# Designing a minibinder against a TRM112-like protein

The target was the multifunctional methyltransferase subunit TRM112-like protein from Pelagomonadales.

Target sequence: MRLLTLNTLKCTRKDVTDGRLRLVATKVEVRQNSEFDAEFLEHVLPTLEWPSLVASASTVGVTLPPALDDALRGDEAFLRALQHVLFDVHVIEGQLVCEESGQTFPIEEGRPNMMLDEGLL

Starting binder sequence: GILKIAYIVLLKVLPGAEDRAESYLDNVDVSIEDLKEIFRTVAKFIDEEEKKSARKIFKRVIERKRNQ

This is the structural model for those sequences.
């Protein structure tokens, strides 16, 4: 699954207030086939969970700024790194960890399982 | 706009989740020309296997709009 989509996911427990997830990737594939589009990235930028994305990018060897500022909107090197992290990086194996509850959600064959064990019964 | 719709489609283009993207596209109030532009935008960010699947989805949605 692309980091873009993983960044949108939240903990499914009803007893959490924030639902922020941390990525633990054990297998990653990089598929360099996206066409650069700065205008589209400007549309995507305000929707991102930024601290989580910075942490996830670091695990795949990409350094993103810890805070966003307006000067970055014109920084082509930043925008290309952002697009690469969002669209080219696929997590195949790993897990998402709820920061608040410690609940884990496995990623297997590129798919996160957001189901709760109690929900299986 | 077209960019918002393309973004939502990209979020829904998962292995085994193509039906969600198709259902969403059937329910958006956009022209056939807008659907073609949305596909061109989505295609920039996906691999060739995903493009083949997405092209089939958009083709079905466009054909359904033409038959209305």
């Amino acid at each position: 699954m692309r980091l873009l989509t993983l960044n949108t996911l939240k903990c499914t427990r009803k007893d959490v207030t924030d639902g922020r997830l941390r990525l633990v990737a054990t297998k990653v594939e990089v598929r360099q086939n996206s066409e650069f589009d700065a205008e589209f990235l400007e549309h995507v930028l305000p929707t991102l969970e930024w601290p989580s994305l910075v942490a996830s990018a670091s695990t795949v060897g990409v350094t993103l700024p810890p805070a966003l500022d307006d000067a970055l909107r014109g920084d082509e090197a930043f925008l290309r790194a952002l697009q690469h992290v969002l669209f080219d990086v696929h997590v195949i194996e790993g897990q998402l960890v709820c920061e608040e509850s410690g609940q884990t959600f496995p990623i297997e064959e590129g798919r996160p399982n957001m189901m709760l064990d109690e929900g299986l019964l | 706009g077209i960019l918002k719709i393309a973004y939502i489609v990209l979020l829904k283009v998962l292995p085994g989740a193509e039906d969600r993207a198709e259902s969403y596209l059937d329910n958006v109030d956009v022209s056939i020309e807008d659907l073609k532009e949305i596909f061109r935008t989505v295609a920039k960010f996906i691999d060739e296997e995903e493009k083949k699947s997405a092209r089939k989805i958009f083709k079905r949605v466009i054909e359904r709009k033409r038959n209305q």

All structures were computed, and whether a change helped or hurt binding was likewise a prediction that no measurement confirmed.

## Helix 3 and the loop beyond it

Round 1 made the swap Lys44Phe in the binder's helix 3, and the calculation strongly disfavored it. Lys44 had formed a salt bridge with the target's Asp37 and rested against its Glu35, with a hydrogen bond joining the backbones of Lys44 and Glu35. The variant could not be placed reliably on the target. Phenylalanine offers no charge to this acidic loop, which probably contributed. The starting design remained the template, the best design so far and the basis for the next round.

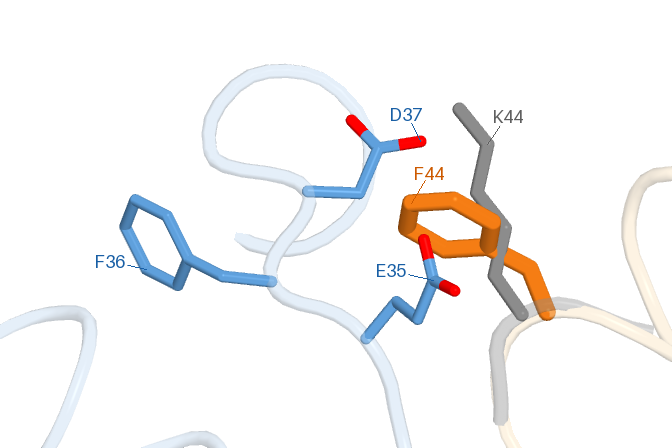
Lys44Phe beside the target's Glu35, Phe36 and Asp37, with the old side chain in gray, the new one in orange and target residues in blue. The close-ups each come from a single predicted structure, whose polar contacts are dashed; only those that persist from model to model count as bonds in the text.

Round 2 combined Leu10Gln in helix 1, Phe45Leu in helix 3 and Glu48Leu in the following loop. This set was heavily disfavored. Leu10 had touched the target's Phe40, while Phe45 had nestled among the target's Asp37, Phe40, Gln83 and Phe87 and hydrogen-bonded to Arg2 through its backbone. Glu48 had no lasting partner. No dependable binding position emerged for the variant. A polar residue at 10 and a smaller one at 45 may have covered the target's aromatic rings poorly, though no single swap could be blamed. The template was kept.

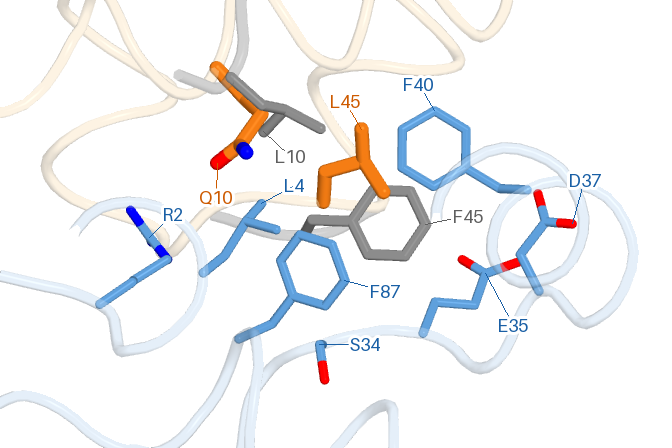
Phe45Leu and Leu10Gln, with the variant overlaid on the earlier design's pose, near the target's Arg2, Leu4, Asp37, Phe40 and Phe87.

In round 3, the loop swap Glu48Gly was strongly favored by the calculation and became the template. Neither residue held a stable contact with the target. Elsewhere, binder Leu10 reached the target's Phe87, while Leu11 lost touch with its Thr8 and Phe45 with its Asp37. These shifts did not explain so large a gain. Glycine can adopt backbone angles that are awkward for other residues, so it may have eased the turn between helices 3 and 4.

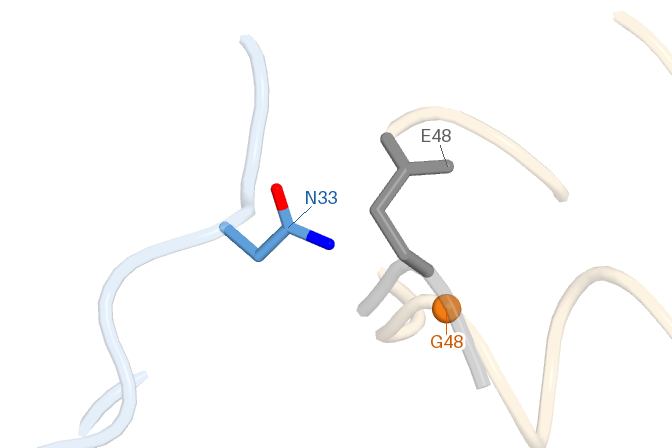
Glu48Gly near the target's Asn33.

## Helix 1 and the target's N-terminus

Round 4 brought together Leu11Ile in helix 1, Leu14Glu in the loop after it and Thr41Ile in helix 3. The calculation disfavored the combination, leaving the template unchanged. Ile11 kept the contact with the target's Leu4 and added Thr8. Leu14 had lain against the target's Arg2 and Phe87, whereas Glu14 touched Met1, made a salt bridge with Arg2, and hydrogen-bonded to Thr5 and the Arg2 backbone. Ile41 met the target's Phe40, as threonine had. Binder Tyr7 no longer leaned on the target's Thr47, but the contacts gave no clear reason for the decline.

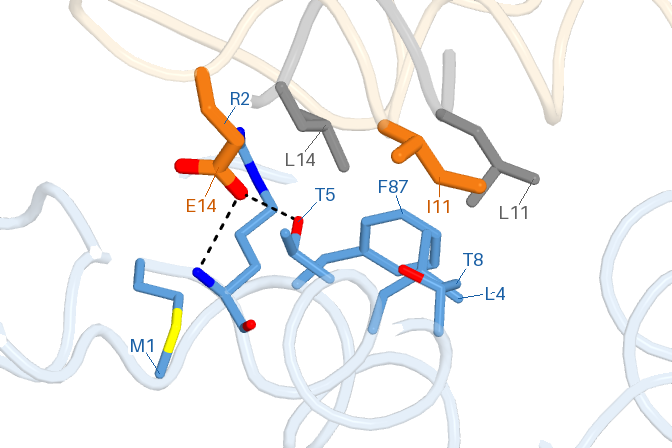
Leu14Glu and Leu11Ile with the target's Met1, Arg2, Leu4, Thr5, Thr8 and Phe87.

Tyr7Lys in helix 1 and Ser53Lys in helix 4 were paired in round 5, and the pair was disfavored and dropped. Tyr7 had spread across the target's Leu4, Phe40, Val44 and Thr47, hydrogen-bonding to the last. The slimmer Lys7 retained only Phe40 and Val44. Position 53 made no consistent contact in either form, and binder Phe45 regained the target's Asp37. The lost coverage and hydrogen bond may have mattered, although an indirect effect of Lys53 could not be excluded.

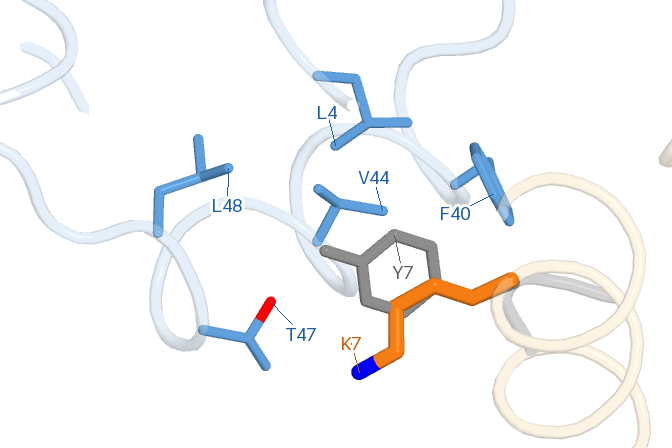
Tyr7Lys with the target's Leu4, Phe40, Val44, Thr47 and Leu48.

Round 6 changed only helix 4, with Glu50Leu, which the calculation disfavored. Glu50 had made a salt bridge with the target's Arg2, and leucine merely grazed that residue. An uncharged side chain cannot balance arginine's positive charge, the likely source of the penalty. Glutamate stayed in the template.

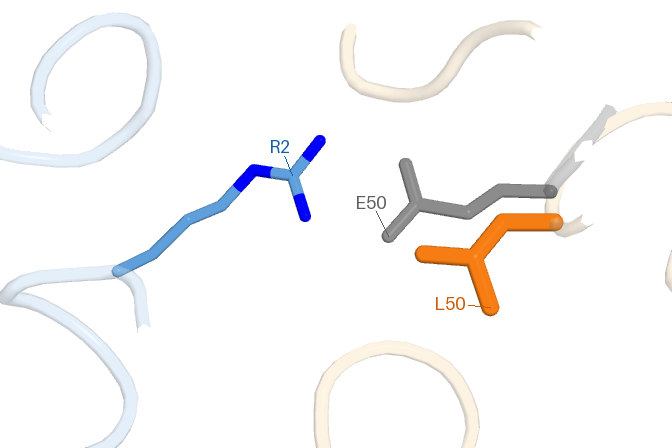
Glu50Leu beside the target's Arg2.

Round 7 regrouped Tyr7Lys, Leu14Glu and Thr41Ile. The calculation favored the result, and all three entered the template. Lys7 again gave up the target's Leu4 and lay along Phe40 and Val44, but this time it preserved the hydrogen bond to Thr47. Glu14 replaced leucine's nonpolar contacts with the same polar network around the target's Arg2 and Thr5 as in round 4, and Ile41 stayed on Phe40. Helix 1 also gained contacts: Leu3 with the target's Phe40, Leu11 with Thr5, and a backbone hydrogen bond from Lys4 to His43.

Each of these swaps had already appeared in a disfavored variant, so their value seemed to depend on their company. Compared with round 4, this design had Lys7 and kept Leu11, and the gain could not be assigned to one residue.

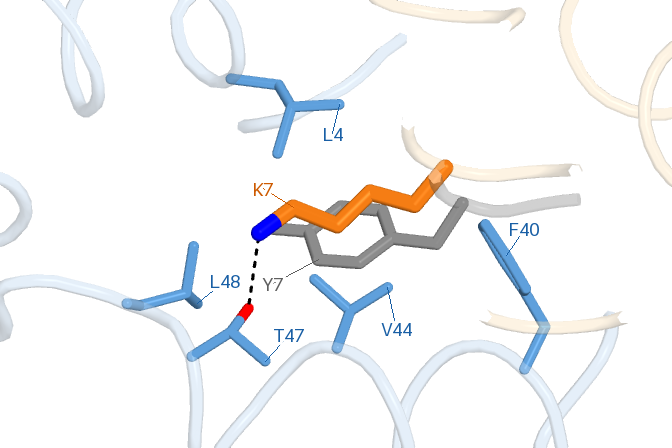
Tyr7Lys alongside the target's Leu4, Phe40, Val44, Thr47 and Leu48.

Leu11Lys, alone in round 8, was sharply disfavored and was not retained. Leu11 had sat against Leu4, Thr5 and Thr8 on the target's first helix. Lysine still reached Leu4 and Thr8 but lost Thr5. The larger problem was probably its charge, placed against an uncharged patch with no acid to pair with.

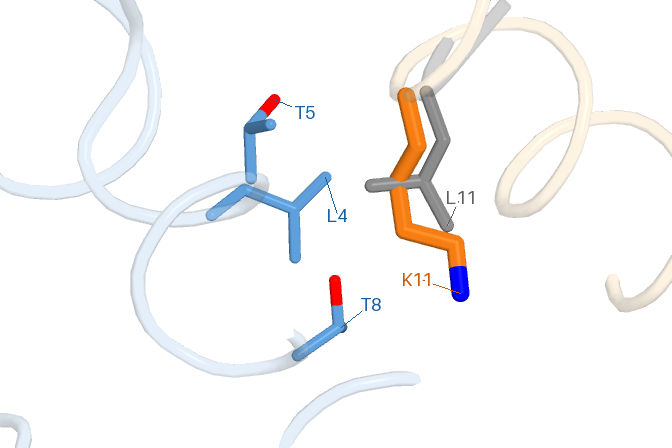
Leu11Lys against the target's Leu4, Thr5 and Thr8.

## Around the target's Arg2 and Phe87

Round 9 tried Glu50Ala, and the calculation came out strongly against it. The salt bridge to the target's Arg2 vanished, and the short alanine found no replacement contact. Binder Glu14 also lost its contact with the target's Met1 and its hydrogen bond to the Arg2 backbone. This suggested that Glu50 helped hold the wider network in place. The template stood.

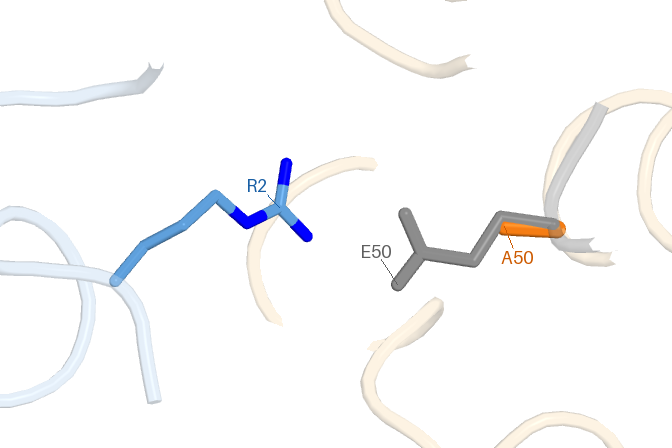
Glu50Ala near the target's Arg2.

In round 10, Leu10Phe was joined by Ile46Glu in the loop after helix 3. The pair was strongly disfavored and set aside. Phe10 touched the target's Phe40 and Phe87, just as leucine had. Ile46 had only brushed the target's Arg2 and Asn33, while Glu46 formed a salt bridge with Arg2. However, binder Glu14 and Glu50 both lost their own bridges to that arginine. Leu3 also left the target's Glu39, and Pro15 gained a backbone hydrogen bond to its Arg111. The added acid may have competed for Arg2, or the bulkier Phe10 may have shifted the fit.

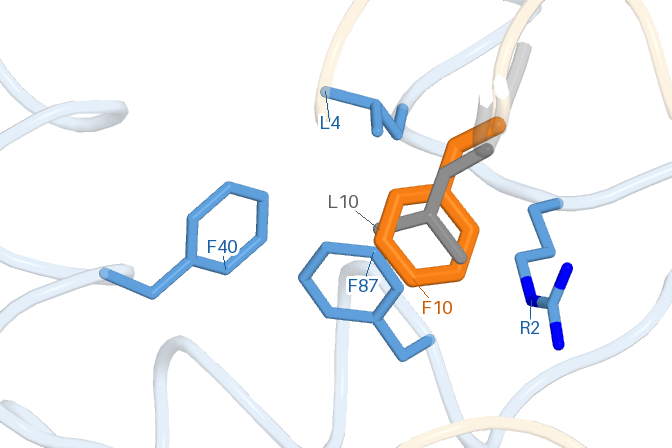
Leu10Phe with the target's Arg2, Leu4, Phe40 and Phe87.

The swaps of round 11, Pro15Arg in the loop after helix 1 and Phe45His, were together disfavored by the calculation. Pro15 had rested on the target's Arg111, whereas Arg15 touched Thr5 instead. His45 kept the target's Phe40 and Phe87 and the backbone hydrogen bond to Arg2. It lost Asp37 and traded close contact with Gln83 for a hydrogen bond. A more polar ring may have suited the aromatic patch less well, and removing proline may have loosened the loop. Neither swap was carried forward.

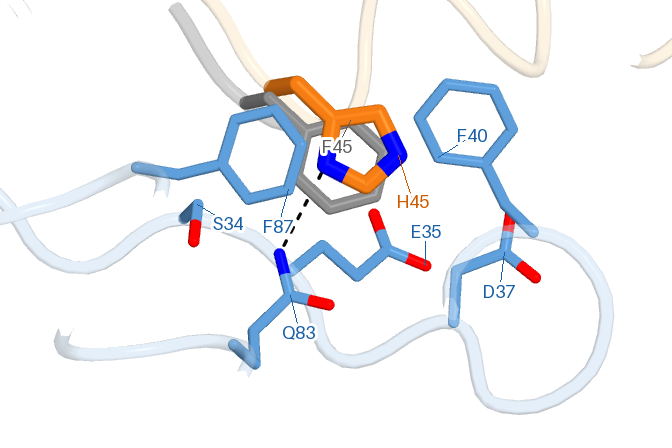
Phe45His among the target's Ser34, Glu35, Asp37, Phe40, Gln83 and Phe87.

Round 12 put an aromatic ring in helix 4 with Glu50Phe, which was heavily disfavored and discarded. Phenylalanine gave up the salt bridge to the target's Arg2 and only skimmed its Arg31. Binder Leu10 gained a backbone hydrogen bond to Arg2, while Glu14 lost the target's Met1. With leucine, alanine and phenylalanine each disfavored here, the missing negative charge was a better explanation than size.

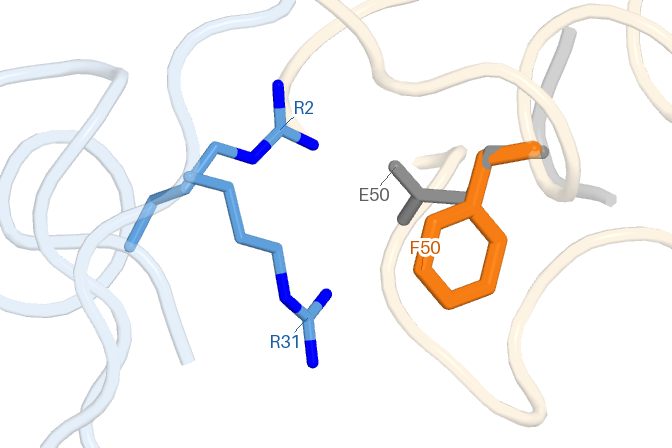
Glu50Phe with the target's Arg2 and Arg31.

## The target's acidic loop and His43

For round 13, Leu3Thr in helix 1 accompanied Lys44Asn, and the calculation disfavored them by a wide margin. Thr3 kept the target's Phe40 and His43 but lost Glu39. Asn44 preserved the contact and backbone hydrogen bond with the target's Glu35, yet offered Asp37 only a hydrogen bond in place of a salt bridge. Binder Lys7 left the target's Phe40 and Val44 for Leu4, and Lys4 lost its backbone bond to His43. The result fitted a need for positive charge at 44, as in round 1, but the disturbance of helix 1 could also have accounted for it. The template did not change.

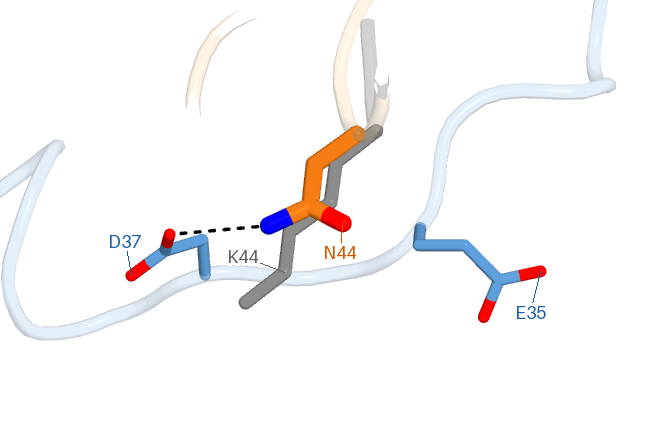
Lys44Asn beside the target's Glu35 and Asp37.

Round 14 reversed two binder charges, with Lys4Glu in helix 1 and Glu37Arg in helix 3. The calculation favored this variant, making it the template. Lys4 had bonded to the target's His43 through its backbone alone. Glu4 kept that bond and added a side-chain hydrogen bond, a natural pairing of carboxylate and histidine. Binder position 37 had no persistent target contact before or after. The new bond was a plausible source of the gain, though Arg37 might have contributed through longer-range electrostatics or helix stability.

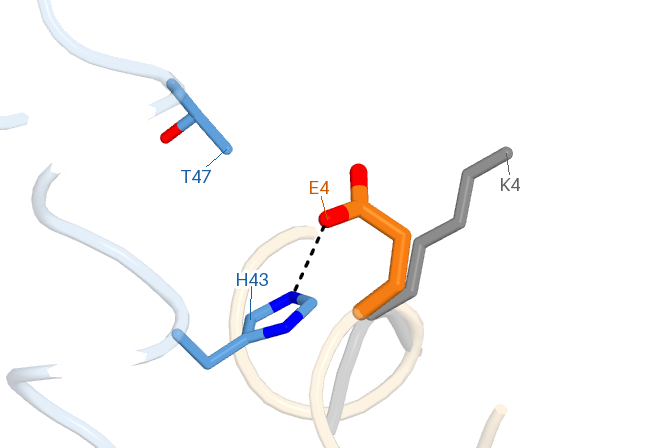
Lys4Glu with the target's His43 and Thr47.

## Helix 1 and positions outside the interface

Round 15 introduced Val13Met in helix 1 and Ala21Leu in helix 2, to which the calculation was essentially indifferent. Both valine and methionine only glanced off the target's Arg2, and position 21 stayed out of the interface. Binder Ala6 gained contact with the target's Phe40, and Phe45 gained a backbone hydrogen bond to Arg2. Meanwhile Glu14 lost its salt bridge and hydrogen bonds to Arg2 and Thr5. Either these changes offset one another or Glu14's bonds mattered less than they appeared to. The template was retained.

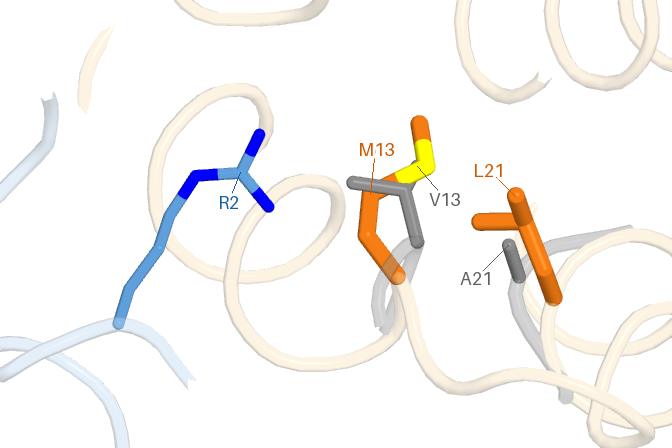
Val13Met and Ala21Leu, shown with the target's Arg2.

Round 16 combined Ile2Val and Leu11Ile in helix 1 with Lys59Glu in helix 4. The set was neither favored nor disfavored, and it was not adopted. Binder positions 2 and 59 had no regular contact with the target in either form. Ile11 held the target's Leu4 and Thr8 but lost Thr5. Lysine had shown the same contacts in round 8 with a far poorer outcome, suggesting that nonpolar character mattered more here than reaching Thr5.

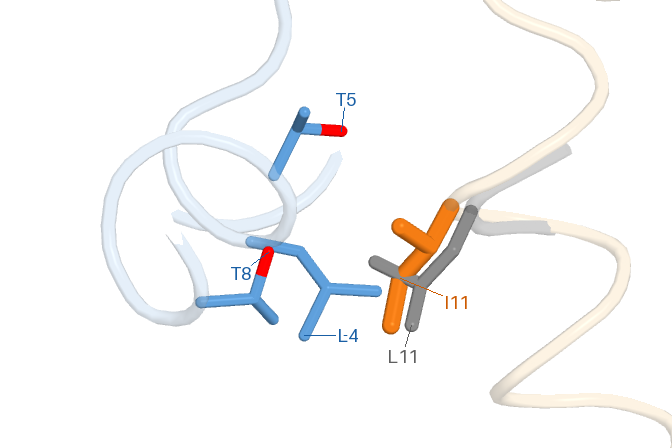
Leu11Ile against the target's Leu4, Thr5 and Thr8.

## The resulting interface

The best design overall came from round 14 and carried Lys4Glu, Tyr7Lys, Leu14Glu, Glu37Arg, Thr41Ile and Glu48Gly. The calculation strongly favored it over the starting design and modelled its interface with confidence.

Final binder sequence: GILEIAKIVLLKVEPGAEDRAESYLDNVDVSIEDLKRIFRIVAKFIDGEEKKSARKIFKRVIERKRNQ

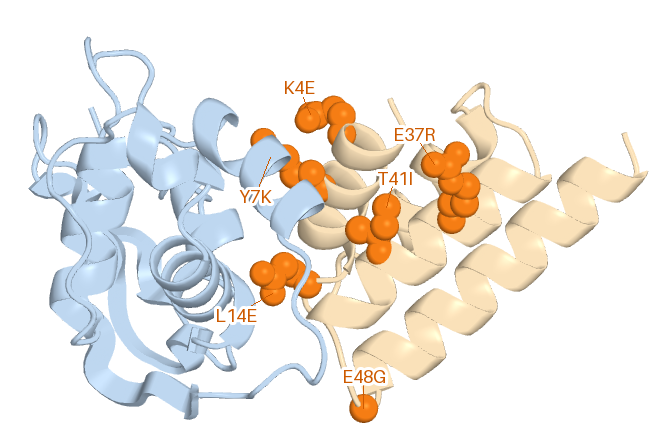
The whole final complex, with the target in pale blue, the binder in pale orange and side chains that differ from the start as orange spheres.

The predictions favored a nonpolar center with matched charges around it. Binder Leu3, Leu10, Ile41 and Phe45 covered the target's Phe40, with Leu10 and Phe45 also reaching Phe87. Position 11 suited leucine, or apparently isoleucine, against the target's Leu4 and Thr8. At the edges, the clearest preferences were for an acid at 50 facing the target's Arg2 and for lysine at 44 facing its Asp37. Glycine at 48 was strongly favored despite having no steady target contact.

Other choices had support only in combination: Glu4 bonding to the target's His43, Lys7 lying along Phe40 and Val44 and bonding to Thr47, and Glu14 meeting Arg2 and Thr5.

The predictions argued against uncharged residues at binder positions 44 and 50 and against lysine at 11. Less certainly, because other swaps came with them, they also argued against smaller or more polar residues at 3, 10 and 45, and against crowding the target's Arg2 with another acid at 46.